Interface variants of an antibody Fv designed against 5-hydroxyisourate hydrolase

Target, 5-hydroxyisourate hydrolase from the Burkholderia cepacia complex: MTGISTHLLDVTSGKPIVGVRIELFDLDARPPVLVARAASNADGRNDAPMMSGDLARSGTFELRFHLGAYFTAPDALLDVVAVRFTVTDPAQHYHVPLLCTPWYASVYRGS

Starting Fv: VH: QVQLQESGPGLVKPSETLSLTCTVSGFSVSSYFSHWVRQAPGKGLEWLGVIFGEVLADYNTPFTSRLTISVDTSKNQFSLKLSSVTAADTAVYYCAREEAPTLQHWGQGTLVTVSS VL: EIVLTQSPDFQSVTPKEKVTITCRASQSVDNQLHWYQQKPDQSPKLLIKHASTLESGIPSRFSGSGSGTDFTLTINSLEAEDAATYYCQQDYSDLWTFGQGTKLEIK

The site centred on the target strands bearing Arg21 and running from Val33 to Ser40, with their adjoining loops. All structures and binding effects were computed, not measured. Numbering is sequential along each chain; antibody residues are marked VH or VL, and unmarked residues belong to the target.

In the starting design, which served as the first baseline, Arg21 formed salt bridges with VH Asp58 and VL Asp94, and Arg37 with VH Glu98 and VL Asp91. VH Phe33, VH Phe52 and VH Leu56 covered the stretch from Arg37 to Ala39, while VH Val55 rested against Val18, Gly19 and Asn41. CDR-H3 also reached Leu34 and Ala36, and CDR-L1 and CDR-L2 lay along Pro31 to Val33.

Given VH E98G, the model expected greatly diminished binding. The CDR-H3 glutamate had lain against Arg37 and paired with its charge, whereas the variant could not be placed reliably on the target. Glycine offers neither a carboxylate nor a packing surface, and either loss could have contributed.

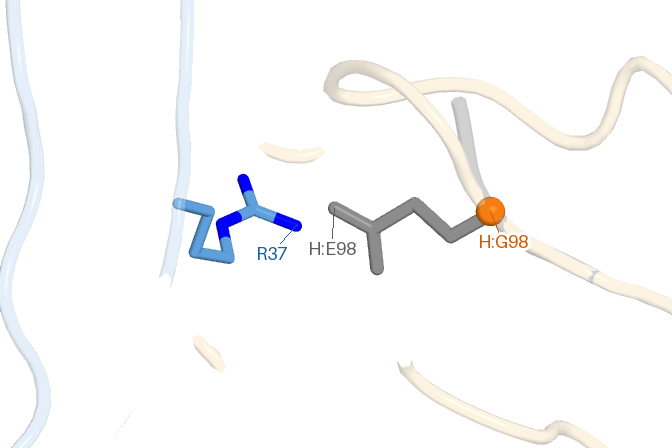
VH E98G is overlaid on the baseline pose beside Arg37, with the old side chain in gray, the new residue in orange and the target in blue. The close-ups each come from a single predicted structure, whose polar contacts are dashed; only those that persist from model to model count as bonds in the text.

Introducing VH F33Y into the baseline sharply loosened its predicted grip. The CDR-H1 phenylalanine had packed against Arg37 and Ala38, and no dependable binding mode emerged with tyrosine. Because the two differ only by a hydroxyl, the ring tip may have lacked either room or a partner for a polar group.

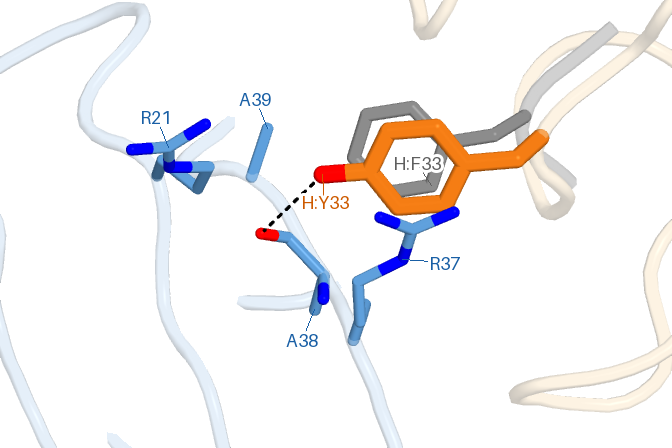
VH F33Y is shown with Arg21, Arg37, Ala38 and Ala39.

Were VH L56Q adopted, the target was predicted to be held far more weakly. The CDR-H2 leucine had contacted Arg21 and Ala39, while the glutamine variant's position was uncertain. An amide was probably a poor substitute for a branched hydrocarbon beside an alanine methyl and the aliphatic stem of an arginine.

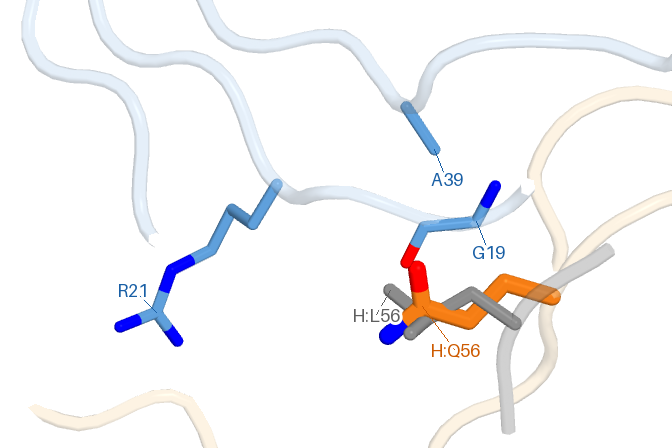
VH L56Q is shown with Gly19, Arg21 and Ala39.

The prediction for VH S30I amounted to a large setback. This CDR-H1 serine had only grazed Asp47, yet the variant gave no trustworthy complex. A bulky nonpolar group may have been unwelcome near the carboxylate, but so marginal a contact did not explain the size of the effect.

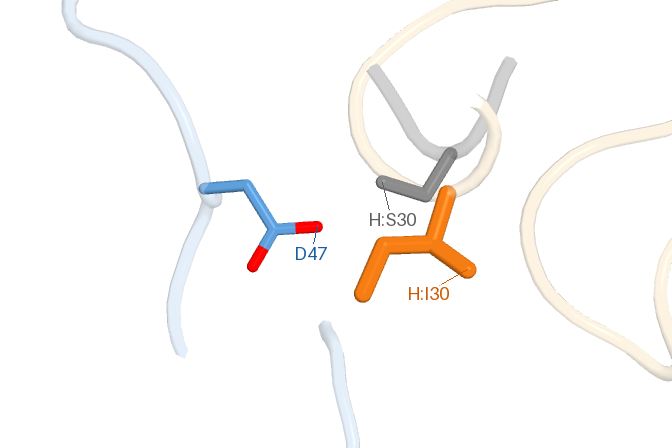
VH S30I is shown beside Asp47.

VH F52M and VL H50F were evaluated together, and the computed call was strongly unfavorable. The original VH ring had covered Ala38 and Ala39, and the VL histidine had met Val33; the new contacts could not be assigned. One mutation traded a flat ring for a flexible chain and the other removed hydrogen-bonding capacity, but their effects were not separable.

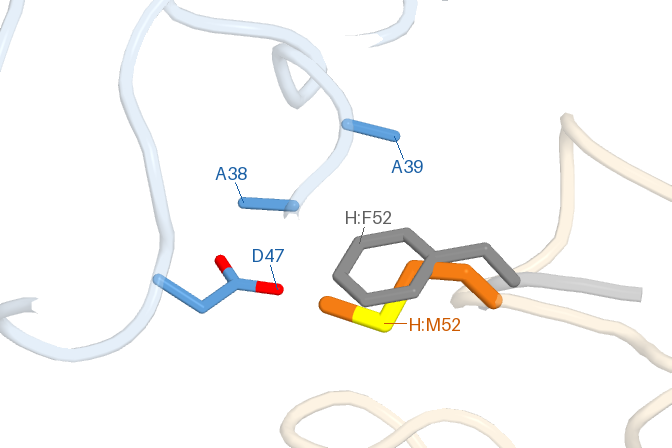
VH F52M is shown with Ala38, Ala39 and Asp47.

With VH A100R, the model expected much weaker binding. The CDR-H3 alanine had sat against Ala36, and the arginine variant found no well-defined orientation. The long, cationic side chain may have crowded this close approach or been repelled by nearby Arg37.

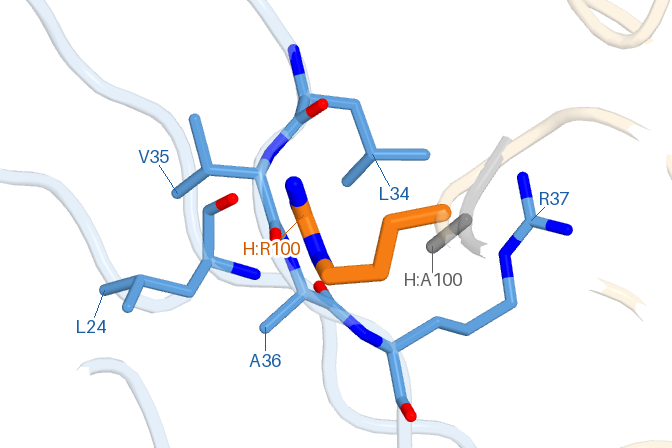
VH A100R is overlaid on the baseline pose with Leu24, Leu34, Val35, Ala36 and Arg37.

Placing VH F52L on the baseline greatly weakened its modelled hold. Packing against Ala38 and Ala39 gave way to a complex too uncertain to interpret. Since leucine is also nonpolar, the broad aromatic face probably mattered over these small residues, a reading consistent with the earlier methionine-containing variant.

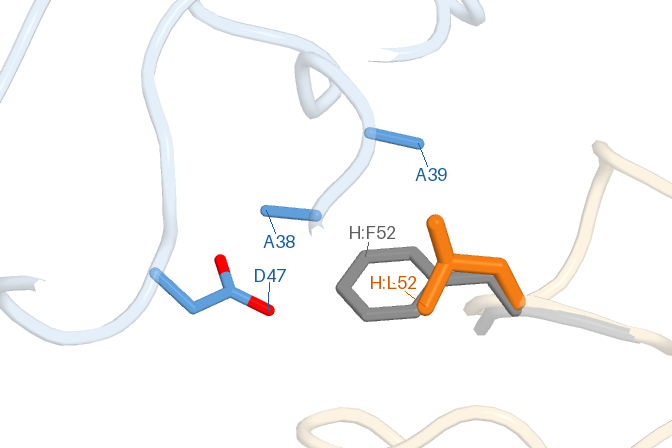
VH F52L is overlaid on the baseline pose with Ala38, Ala39 and Asp47.

With VH E98R in place, the target was expected to be held much less tightly. The mutation put a positive charge where the salt bridge to Arg37 had been, and no reliable arrangement resulted. Together with the glycine variant, this suggested that the position needed an acid, and that side-chain length alone was insufficient.

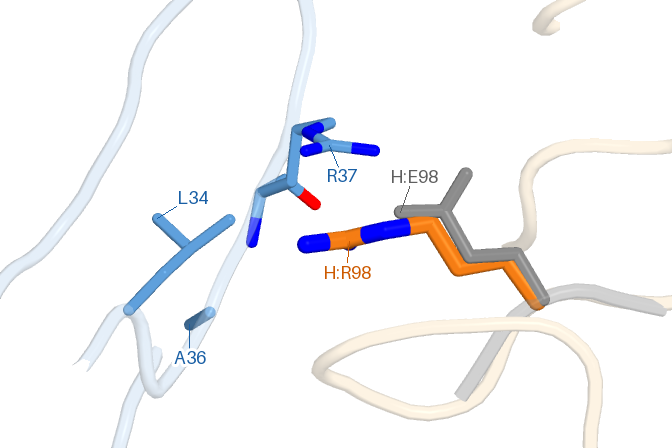
VH E98R is overlaid on the baseline pose with Leu34, Ala36 and Arg37.

For VL D94G with VL W96L, the computed result was a major setback. In CDR-L3, the aspartate had packed and paired with Arg21 despite the like charge of nearby Glu23, and the tryptophan had brushed Arg37. The variant's placement was unresolved. Lost charge pairing, a more flexible loop or the missing indole could each have been responsible.

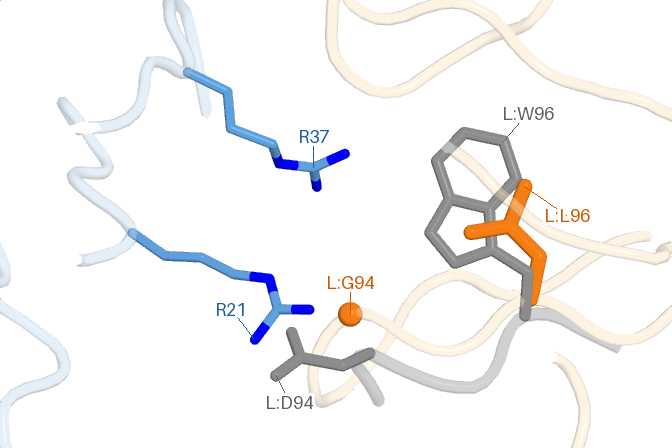
VL D94G and VL W96L are overlaid on the baseline pose with Arg21 and Arg37.

VL N31L was assessed for its effect on binding, and the prediction was strongly favorable. The CDR-L1 asparagine had touched Pro31 and hydrogen-bonded to the Pro32 backbone. Leucine gave up that bond but packed against both Pro31 and Val33, suggesting that nonpolar coverage was worth more on this patch. Elsewhere, VL Gln32 gained contact with Val33 and VH Ser31 packed and hydrogen-bonded with Asp47, while VH Pro101 lost its packing on Leu34. This variant became the baseline.

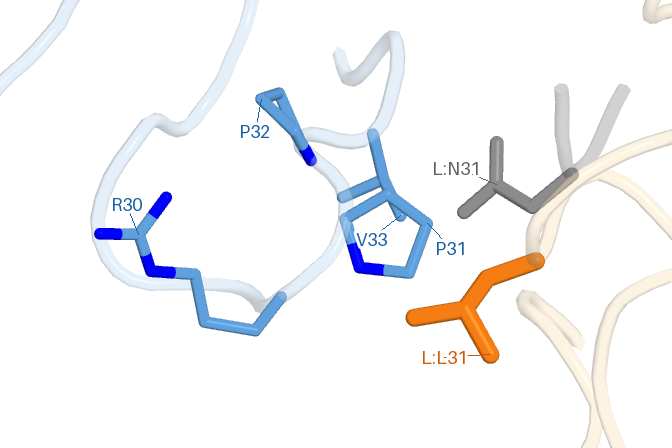
VL N31L is shown with Arg30, Pro31, Pro32 and Val33.

Given VH S31N, the model expected improved binding. The serine's hydrogen bond and packing with Asp47 were replaced by only glancing contacts with Asp47 and Ala48, so the contacts did not account for the gain. The mutation was carried forward alongside VL N31L.

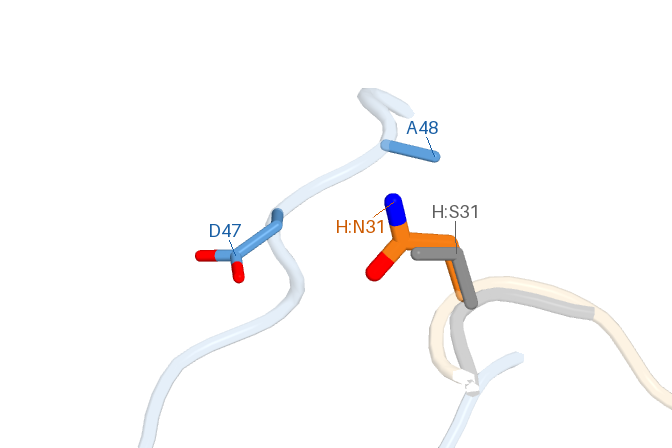
VH S31N is shown with Asp47 and Ala48.

Adding VH D58Q to this baseline severely loosened its predicted grip. The CDR-H2 aspartate had formed a salt bridge with Arg21, whereas neutral glutamine made no persistent contact. VH Phe52 also lost its packing on Ala38, as did VH Val55 on Val18 and Gly19. The charge pair therefore appeared to help seat the rest of the loop.

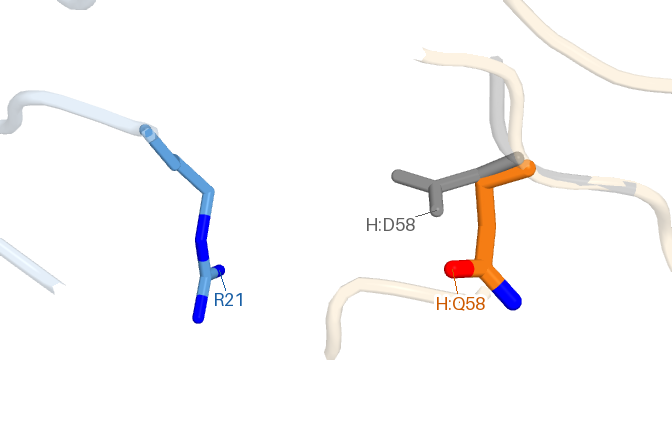
VH D58Q is shown beside Arg21.

Were VH A57T and VL D91S adopted together, the target was predicted to be held more tightly. The VH threonine lightly touched Arg21, where alanine had made no lasting contact. VL Asp91 no longer showed its initial salt bridge to Arg37 in this baseline and merely skimmed Leu34, as did the serine. VL Trp96 gained packing against Arg37, and VL Gln32 lost its contact with Val33. Shedding a charge with no target partner may have helped, but neither mutation was tested alone. Both entered the baseline.

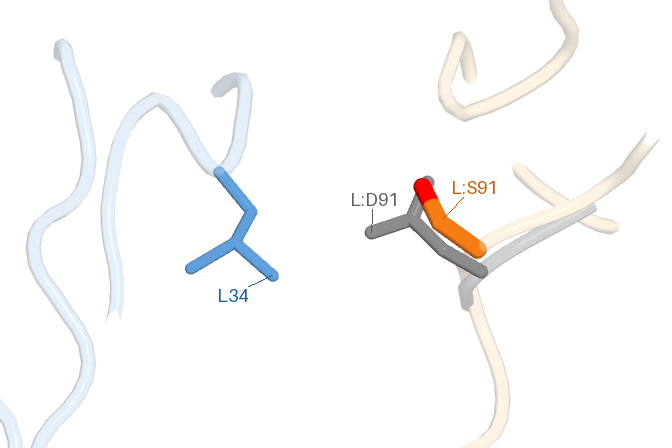
VL D91S is shown beside Leu34.

The modelled outcome for VL D94Q was a large setback. The aspartate by then formed salt bridges with both Arg21 and Arg37, and the glutamine variant yielded no convincing complex. Any relief of repulsion from Glu23 was apparently outweighed by losing those pairings, in keeping with the earlier variant that carried glycine here.

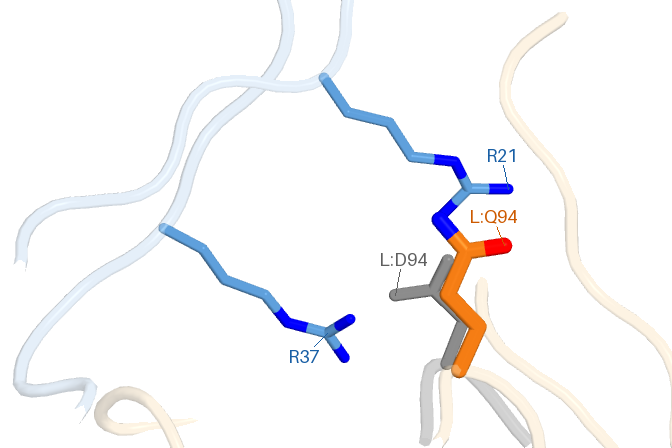
VL D94Q is overlaid on the baseline pose with Arg21 and Arg37.

VL D30L was evaluated, and the computed call was highly unfavorable. The aspartate had packed against Pro31, and with leucine the Fv could not be positioned with confidence. That contact did not explain the loss, since leucine ordinarily suits a proline surface. The aspartate may instead have supported the shape or solvation of CDR-L1.

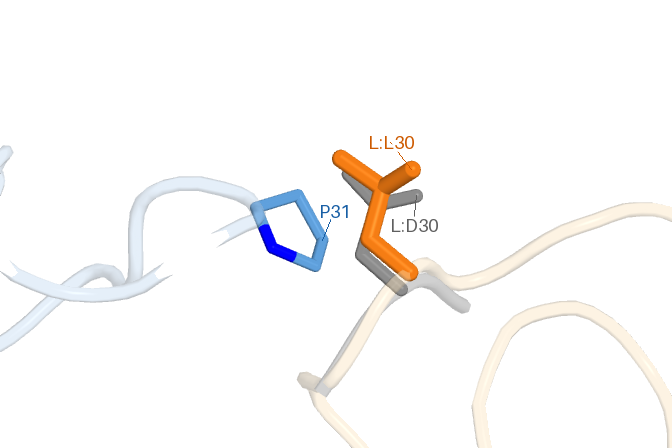
VL D30L is shown beside Pro31.

Given VH N31R, the model expected sharply reduced binding. Asparagine had settled against Ala48 in this baseline, whereas arginine lay against Asp47 without forming a salt bridge. VH Ala100 gained contact with Ala36, but VH Val55 lost Val18, VH Pro101 lost Val35, and VL Asp94 lost its salt bridge to Arg37. Accommodating the larger residue may have shifted the Fv at the expense of these contacts.

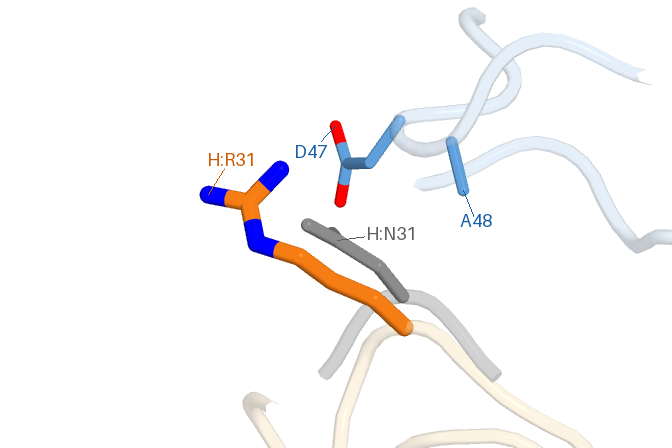
VH N31R is shown with Asp47 and Ala48.

Building VL Q32P into the baseline greatly loosened its computed grip. The glutamine had packed against Leu34 and hydrogen-bonded to its backbone, while the variant had no clear binding mode. A proline side chain cannot make that bond, and its ring may also have distorted CDR-L1 next to VL Leu31.

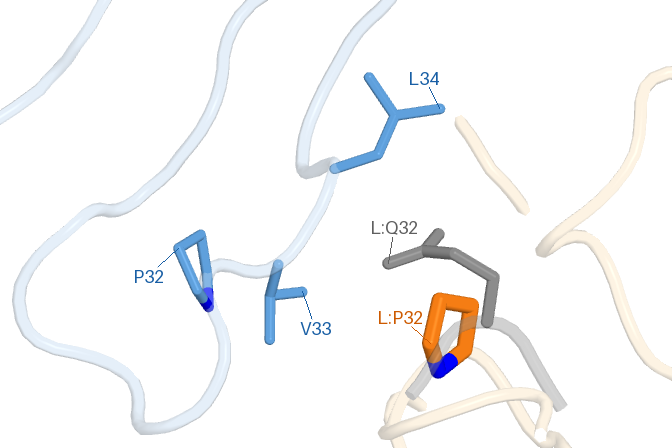
VL Q32P is shown with Pro32, Val33 and Leu34.

The best design overall combined VH S31N, VH A57T, VL N31L and VL D91S. Its interface was modelled with confidence, and its predicted binding ranked far above that of the starting design.

Final Fv: VH: QVQLQESGPGLVKPSETLSLTCTVSGFSVSNYFSHWVRQAPGKGLEWLGVIFGEVLTDYNTPFTSRLTISVDTSKNQFSLKLSSVTAADTAVYYCAREEAPTLQHWGQGTLVTVSS VL: EIVLTQSPDFQSVTPKEKVTITCRASQSVDLQLHWYQQKPDQSPKLLIKHASTLESGIPSRFSGSGSGTDFTLTINSLEAEDAATYYCQQSYSDLWTFGQGTKLEIK

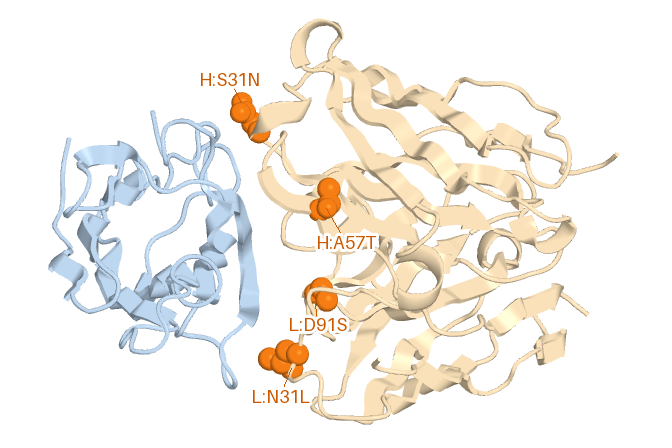
The final complex is shown with the target in pale blue, the Fv in pale orange and the side chains that differ from the start as orange spheres.

Overall, the predictions favored acidic partners for the target's central arginines: VH Asp58 for Arg21, VH Glu98 for Arg37, and VL Asp94 between the two. Around them, they favored phenylalanine at VH 33 and VH 52 and leucine at VH 56 over Arg37 to Ala39, with VH Val55 and VL Trp96 adding nonpolar contact. The Pro31 and Val33 patch preferred leucine to asparagine at VL 31. Next to it, VL Gln32 and VL His50 supplied hydrogen bonds to the Leu34 backbone, and VH Pro101 covered Leu34 to Ala36. At Ala48, where VH Tyr32 also packed, asparagine was the best residue tried at VH 31.

The predictions argued against neutralizing or reversing the paired acids, adding polarity at VH 33 or VH 56, and removing the ring at VH 52. They also disfavored arginine at VH 31 or VH 100, proline at VL 32, and bulky aliphatic residues at position 30 of either chain.